Side-chain replacements in a minibinder for a BadM/Rrf2 family regulator

Our target is a BadM/Rrf2 family transcriptional regulator from Candidatus Kryptonia, or possibly one domain of it. The site combines a helical surface with neighbouring strands and loops, and offers a hydrophobic patch among serines and positively charged side chains.

Here is the target: MSGMVDISKSLGYAIHALIYMGIKGDKKLVRASEVARECGLSVSYMMKILQALRRAGIVDSTIGVKGGYVLARPLSKITLYDVIVAIEPARDEICYLSTAIGCRFKKNCLVRNLFGEVNEKVKISLKSVNLQAVVDSIGDKICIFFPHKI

And here is our starting minibinder, 81 residues long: MNLDALVEAIREEFGLDDDQAESVREAFREAIEENPGDTETALRKGHQGMLDRLGAADPDIIDPEEEARLVARYRAIAEAQ

The two are predicted to dock like this:
Amino acid sequence: MSGMVDISKSLGYAIHALIYMGIKGDKKLVRASEVARECGLSVSYMMKILQALRRAGIVDSTIGVKGGYVLARPLSKITLYDVIVAIEPARDEICYLSTAIGCRFKKNCLVRNLFGEVNEKVKISLKSVNLQAVVDSIGDKICIFFPHKI
Amino acid sequence: MNLDALVEAIREEFGLDDDQAESVREAFREAIEENPGDTETALRKGHQGMLDRLGAADPDIIDPEEEARLVARYRAIAEAQ
């Protein structure tokens, strides 16, 4: 899907994984293989996603017998911005011309300032949406998105 | 075999922390001790132990073709000079 905000496959899978875990229960441990099956991914790929979320403090893991992954906090405390930063670290370079030799506009660049303002509004918007709101908006259609759970 | 190199490669691939990496090392060390002289089996069982310890997969859900490819890569890393 292309649009003004590009959504990578990893970001989409991370959001699906987190919603699945929230539906199973905030405190319920799940295996990476269970989540991978729901997303149609290999265990290795899902592990990479869950480890990125763990490094960002969005999920926790327990090592050993009956180990697994669990949400570190409820879906209502996880924003779209949190997930994006965890999976796709912020791309702070707004103007690729700043990497060009001899850009004479630097701090006085009107184009950079304009896009900087837009970027801040996008960040604010992403921070205003939590994953519980996404679940609530789906409502009764949850079984369409997670058929194996049901 | 070069267990340090293997564990570091796995740590880098999955972004493991120190405790997770130590658990991976323990899984492979145990597998090596249980299968002396049989590198192929030791690496396969070490990989299975790693997945179990990290909460990634139950033992009977592992894809054999993916496992074989990973074990071959692990062997190349562990036997490098």
């Amino acid at each position: 899907m292309s649009g003004m905000v590009d959504i990578s496959k990893s970001l989409g899978y991370a959001i699906h994984a987190l919603i699945y875990m929230g539906i199973k229960g905030d405190k319920k441990l799940v295996r990476a293989s269970e989540v991978a099956r729901e997303c149609g991914l290999s265990v290795s790929y899902m592990m990479k996603i869950l480890q990125a979320l763990r490094r960002a403090g969005i999920v926790d893991s327990t090592i050993g017998v009956k180990g697994g992954y669990v949400l570190a906090r409820p879906l209502s405390k996880i924003t779209l911005y949190d997930v994006i930063v965890a999976i796709e670290p912020a791309r702070d370079e707004i103007c690729y011309l700043s990497t060009a030799i001899g850009c004479r506009f630097k701090k006085n660049c009107l184009v950079r300032n304009l896009f900087g303002e837009v970027n801040e509004k996008v960040k604010i918007s992403l921070k205003s949406v939590n994953l519980q709101a996404v679940v609530d908006s789906i409502g009764d259609k949850i079984c369409i998105f997670f058929p194996h759970k049901i | 075999m070069n267990l340090d190199a293997l564990v570091e490669a796995i740590r880098e691939e999955f972004g493991l922390d120190d405790d997770q990496a130590e658990s991976v090392r323990e899984a492979f060390r145990e597998a090596i001790e249980e299968n002396p002289g049989d590198t192929e089996t030791a690496l396969r069982k070490g990989h299975q132990g790693m997945l179990d310890r990290l909460g990634a997969a139950d033992p009977d859900i592992i894809d054999p073709e993916e496992e074989a490819r990973l074990v071959a890569r692990y062997r190349a890393i562990a036997e490098a000079q």

All structures and effects on binding here are computed, so take them as presumably reasonable guesses rather than measurements.

At the start, binder Phe14, Leu51 and Leu54 gather around target Met47, while binder Glu13, Asp17 and Asp52 pair with target Lys48, Arg54 and Arg31, respectively. Each round alters the best design so far, the baseline. Residues belong to the binder unless I call them the target's.

1. Relative to the baseline, p.Gly15Ala + p.Gly55Phe + p.Ala57Asp is predicted to bind far worse. Beforehand, the backbones of loop residue Gly15 and helix 3 residue Gly55 hydrogen-bond to target Arg55 and Ala32, respectively, and Ala57 only grazes the surface. The variant cannot be placed reliably. Crowding is plausible, but we cannot single out a replacement.

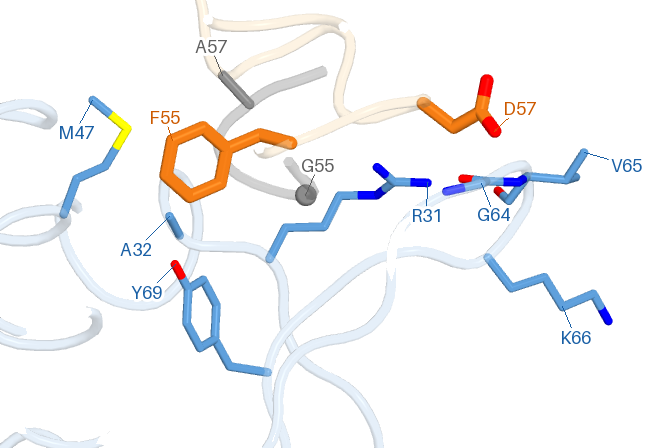
Here are p.Gly55Phe + p.Ala57Asp near target Arg31, Ala32 and Met47, with old side chains gray, new ones orange and target residues blue. These views use one predicted model apiece and draw its polar contacts as dashes; some don't hold up in repeat predictions, and the text doesn't count them.

2. Predicted affinity after p.Phe14Met stands below that of the baseline. In helix 1, Phe14 rests against target Ser44, Met47 and Lys48. With methionine, no dependable arrangement emerges, which suggests that a flexible hydrophobic chain cannot stand in for the flat ring.

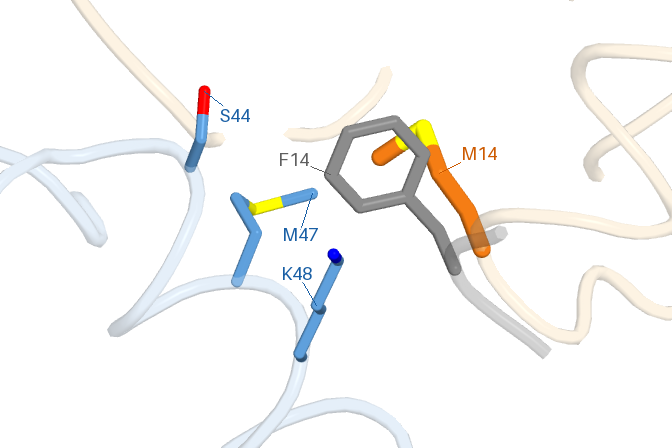
We see p.Phe14Met beside target Ser44, Met47 and Lys48.

3. The modelled interaction made by the p.Asp52Tyr + p.Ala56Gly + p.Leu70Tyr variant gains strength over the baseline. In helix 3, Tyr52 trades a salt bridge with target Arg31 for packing against target Arg31 and Val65. Loop residue Gly56 keeps its backbone hydrogen bonds but leaves target Met47, and Tyr70 in helix 4 settles against target Ser44. The rings may add useful surface, though the credit stays with the group. All three replacements carry forward.

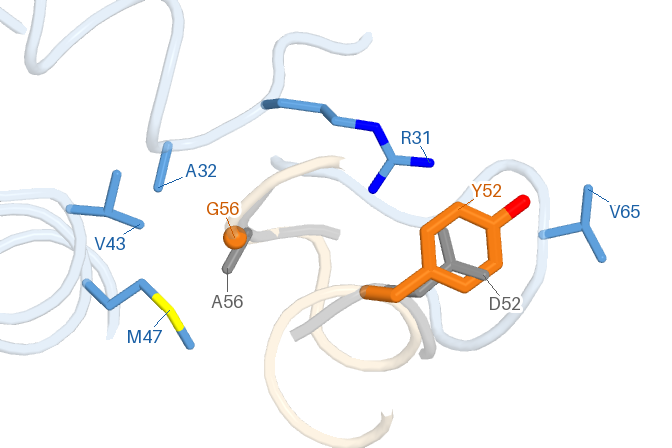
We see p.Asp52Tyr + p.Ala56Gly with target Arg31, Ala32, Met47 and Val65.

4. With p.Arg53Ala, predicted binding goes down. This helix 3 position hydrogen-bonds to target Gly64, backbone to backbone, both before and after, so the contacts do not explain the loss.

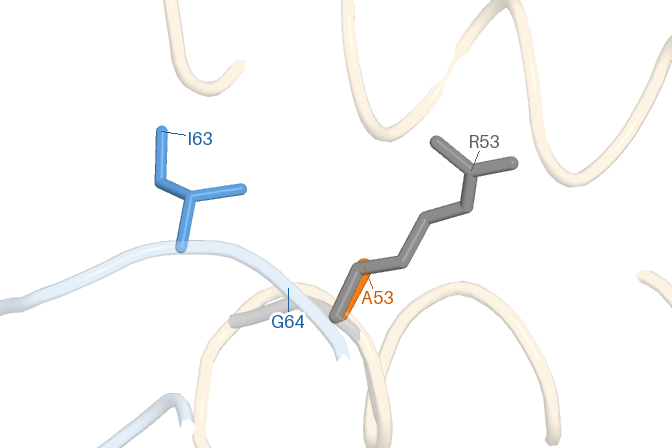
This is p.Arg53Ala beside target Ile63 and Gly64.

5. Relative to the baseline, p.Tyr52Leu + p.Gly55Phe + p.Glu66Thr is expected to bind far worse. The replacements remove the ring lying against target Arg31 and Val65, add bulk beside target Ala32, and shorten the helix 4 side chain that hydrogen-bonds to target Ser42 and Ser44. Any could matter, and the new complex is too uncertain to read.

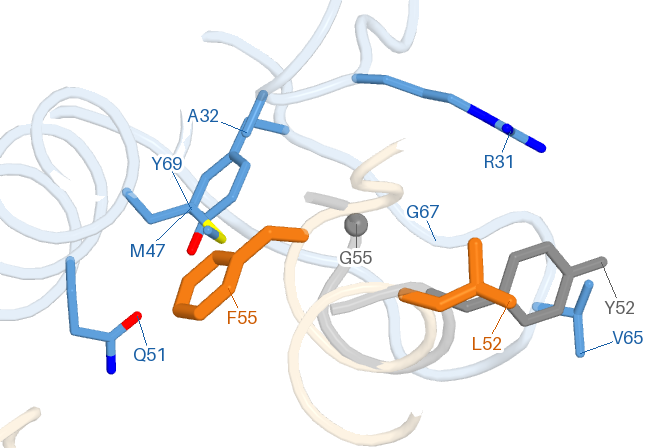
Here p.Tyr52Leu + p.Gly55Phe appear with target Arg31, Ala32 and Val65.

6. Computed affinity after p.Phe14Trp + p.Gly55Asn + p.Ala57Val stands far below that of the baseline. Each replacement enlarges a residue already in contact: Phe14 at target Met47, Gly55 at target Ala32, and loop residue Ala57 at target Val43. Space may be short, but we have no trustworthy structure to check.

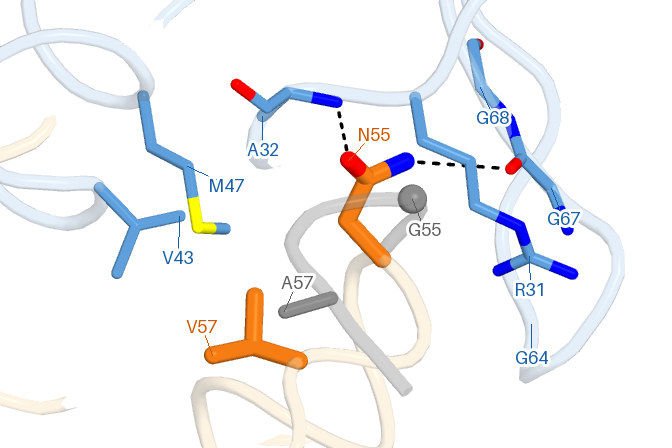
We see p.Gly55Asn + p.Ala57Val near target Ala32, Val43 and Met47.

7. The predicted interaction of the p.Gly15Tyr + p.Gly55Met + p.Glu66Gly variant loses strength against the baseline. Tyr15 now leans on target Gln51, Ala52 and Arg55, and Met55 on target Ala32 and Met47. However, the hydrogen bonds of both former glycines disappear, as do those of Glu66, and Leu16 leaves target Gln51. The added packing apparently fails to repay these losses.

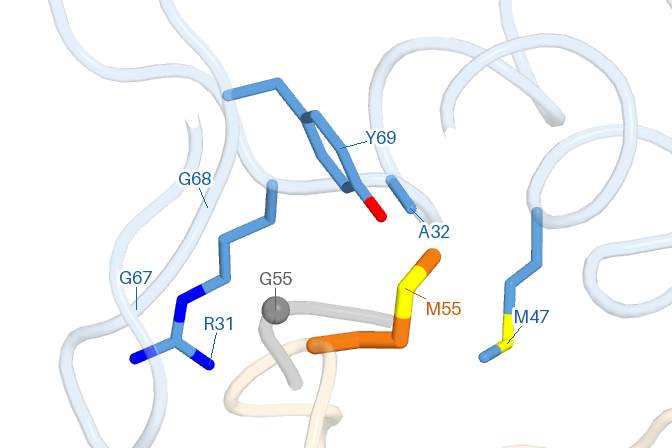
This is p.Gly55Met among target Ala32, Met47 and Tyr69.

8. What happens to predicted binding with p.Leu54Ala is that it drops sharply. In helix 3, alanine still touches target Met47 and keeps the backbone hydrogen bond to target Tyr69, but Leu51 loses its contact with that methionine. The larger leucine probably fills out a shared hydrophobic cluster.

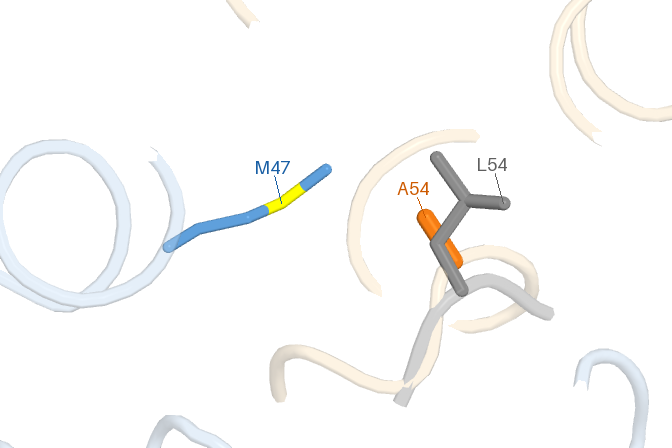
Here is p.Leu54Ala next to target Met47.

9. Relative to the baseline, p.Gly15Gln + p.Gln20Gly + p.Leu51Trp is predicted to bind far worse. In helix 2, Gln20 hydrogen-bonds to target Gln51 and Ser61, and glycine has no side chain to offer them. The other replacements add bulk near target Arg55 and Met47. With the binder's placement uncertain, the cause stays open.

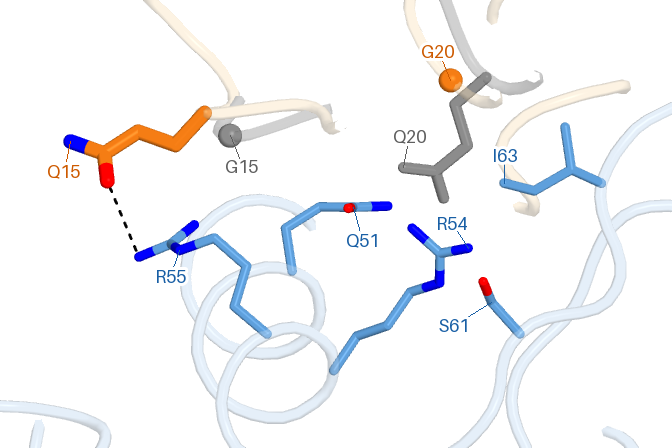
We see p.Gly15Gln + p.Gln20Gly with target Gln51, Arg55 and Ser61.

10. Expected affinity after p.Leu16His + p.Leu54Thr + p.Ala57Tyr stands far below that of the baseline. The leucines touching target Gln51 and Met47 become more polar residues, and a large ring replaces the methyl group at target Val43. No convincing complex forms, perhaps because these close fits are disturbed.

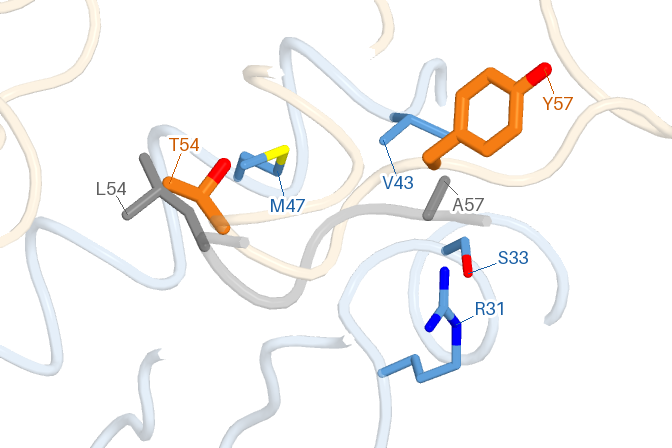
Here p.Leu54Thr + p.Ala57Tyr appear beside target Ser33, Val43 and Met47.

11. The modelled interaction of the p.Phe14Gln + p.Asp17Tyr + p.Gln20Asn variant loses much strength against the baseline. We give up the ring at target Met47 and the loop charge paired with target Arg54, and shorten the amide reaching target Gln51 and Ser61. Each loss could contribute, but the new contacts cannot be established.

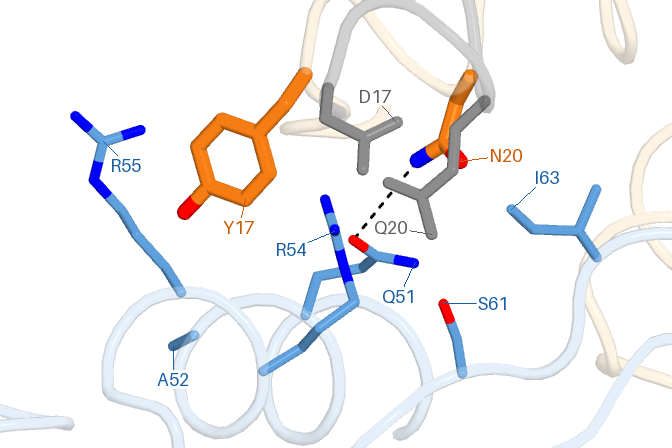
We see p.Asp17Tyr + p.Gln20Asn near target Gln51, Arg54 and Ser61.

12. With p.Ala57Leu, computed binding goes down steeply. Alanine sits against target Val43, whereas leucine meets target Ser33. Next door, Gly56 loses its backbone pairing with target Ala32 and Ser33, and Tyr52 loses its backbone hydrogen bond to target Arg31. The larger side chain seems to push the loop out of position.

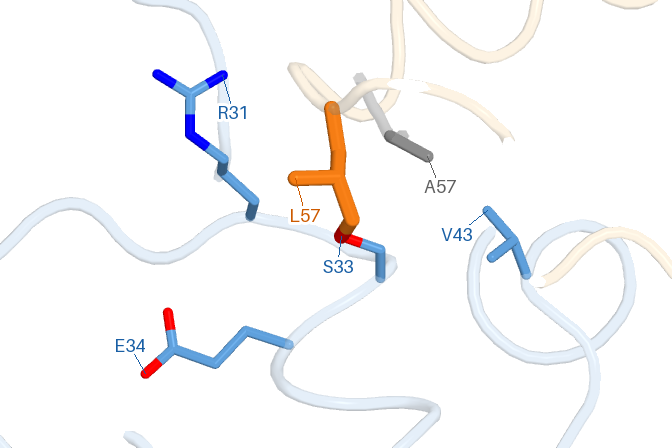
This is p.Ala57Leu with target Arg31, Ser33 and Val43.

13. Relative to the baseline, p.Ile61Glu is predicted to bind far better. The loop isoleucine only brushes target Ser33. Glutamate lies against that serine, hydrogen-bonds to it and forms a salt bridge with target Arg31, so an acid seems well matched to this polar, positive edge. Helix 3 gives up some backbone hydrogen bonds, but Tyr52 gains contacts with target Lys66 and Gly67, and Leu51 reaches target Val43. This becomes our baseline.

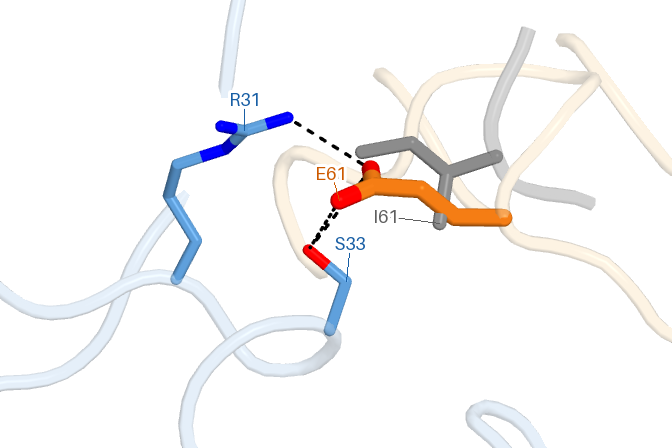
Here is p.Ile61Glu beside target Arg31 and Ser33.

14. Predicted affinity after p.Glu61Pro stands far below that of the baseline. Proline makes no lasting contact with the target, and the contacts just gained by Leu51 and Tyr52 vanish too. That supports a role for the carboxylate, although proline may also constrain the loop.

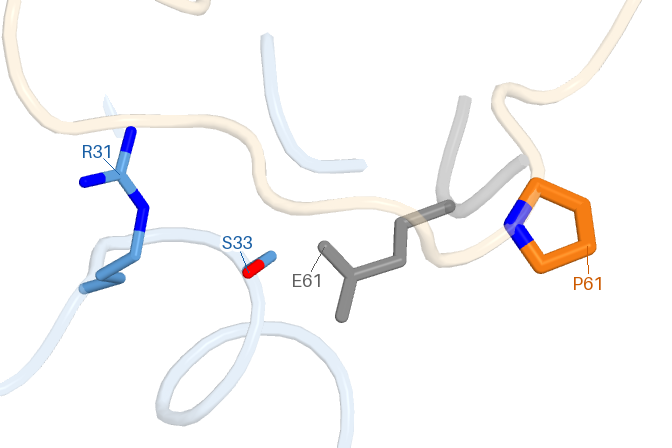
Here is p.Glu61Pro beside target Arg31 and Ser33.

15. The computed interaction of the p.Phe14Asp + p.Asp58Gly + p.Glu61Met variant weakens greatly against the baseline. The loop acids Asp58 and Glu61, which pair with target Lys66 and Arg31 respectively, are gone, and a charge replaces the ring beside target Met47. All look costly, though the variant's position on the target is unresolved.

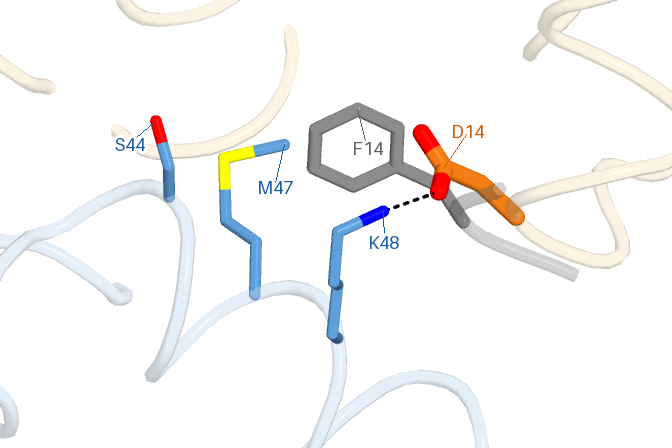
We see p.Phe14Asp with target Ser44, Met47 and Lys48.

16. What happens to predicted binding with p.Gly15Ala + p.Tyr52Leu + p.Gly55Ser is that it falls a long way. Ala15 and Ser55 preserve their backbone hydrogen bonds, but Leu52 lets go of target Val65, Lys66 and Gly67, and Asp58 loses its salt bridge. The missing ring is a plausible cause, though it is not tested alone.

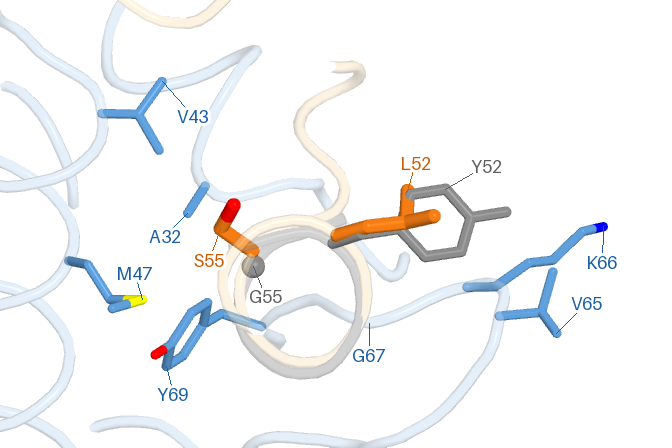
Here p.Tyr52Leu + p.Gly55Ser appear with target Ala32, Val65, Lys66 and Gly67.

17. Relative to the baseline, p.Leu16Lys is expected to bind far worse. The loop leucine rests on target Gln51, while lysine merely skims target Arg55. Nearby, Phe14 loses target Lys48 and Gly15 loses target Gln51. Lost packing and a positive charge beside a basic surface may both unsettle this stretch.

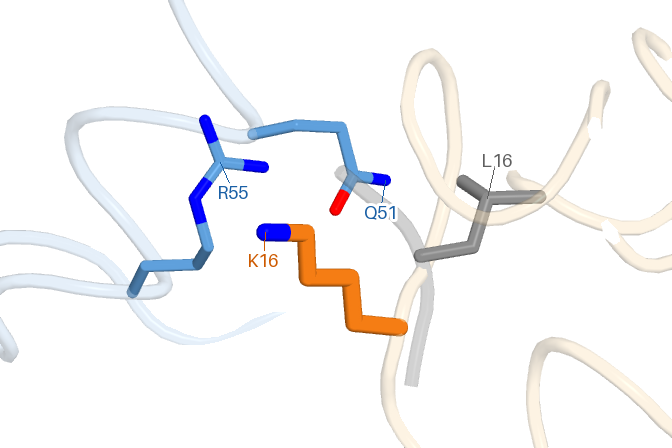
This is p.Leu16Lys near target Gln51 and Arg55.

Our best design is therefore the one from round 13. It carries p.Asp52Tyr + p.Ala56Gly + p.Ile61Glu + p.Leu70Tyr and is predicted to bind far better than the start, with a confidently modelled interface.

Here is its sequence: MNLDALVEAIREEFGLDDDQAESVREAFREAIEENPGDTETALRKGHQGMLYRLGGADPDEIDPEEEARYVARYRAIAEAQ

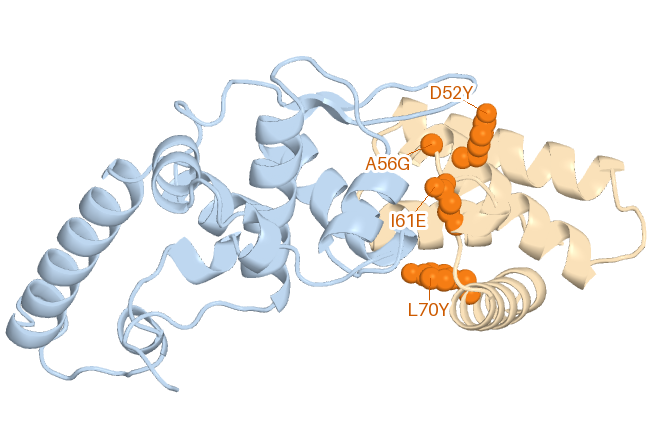
The whole final complex shows the target in pale blue and the binder in pale orange, with side chains that differ from the start as orange spheres.

So what does this target want? The predictions favor a hydrophobic centre of Phe14, Leu51 and Leu54 around target Met47, with Leu16 and the amide of Gln20 at target Gln51. Around it, they favor acids facing the target's positive charges. Glu61 at target Arg31 is the clearest case, while Glu13, Asp17 and Asp58 make similar pairings. Tyr52, Gly56 and Tyr70 are favored as a set, and Arg53 is preferred to alanine for reasons that remain unclear.

The predictions also favor keeping alanine at 57 and glycine at 15 and 55, although those glycines change only in combinations. They argue against trimming Leu54, giving up the ring of Phe14, putting lysine at 16 or removing the acid at 61.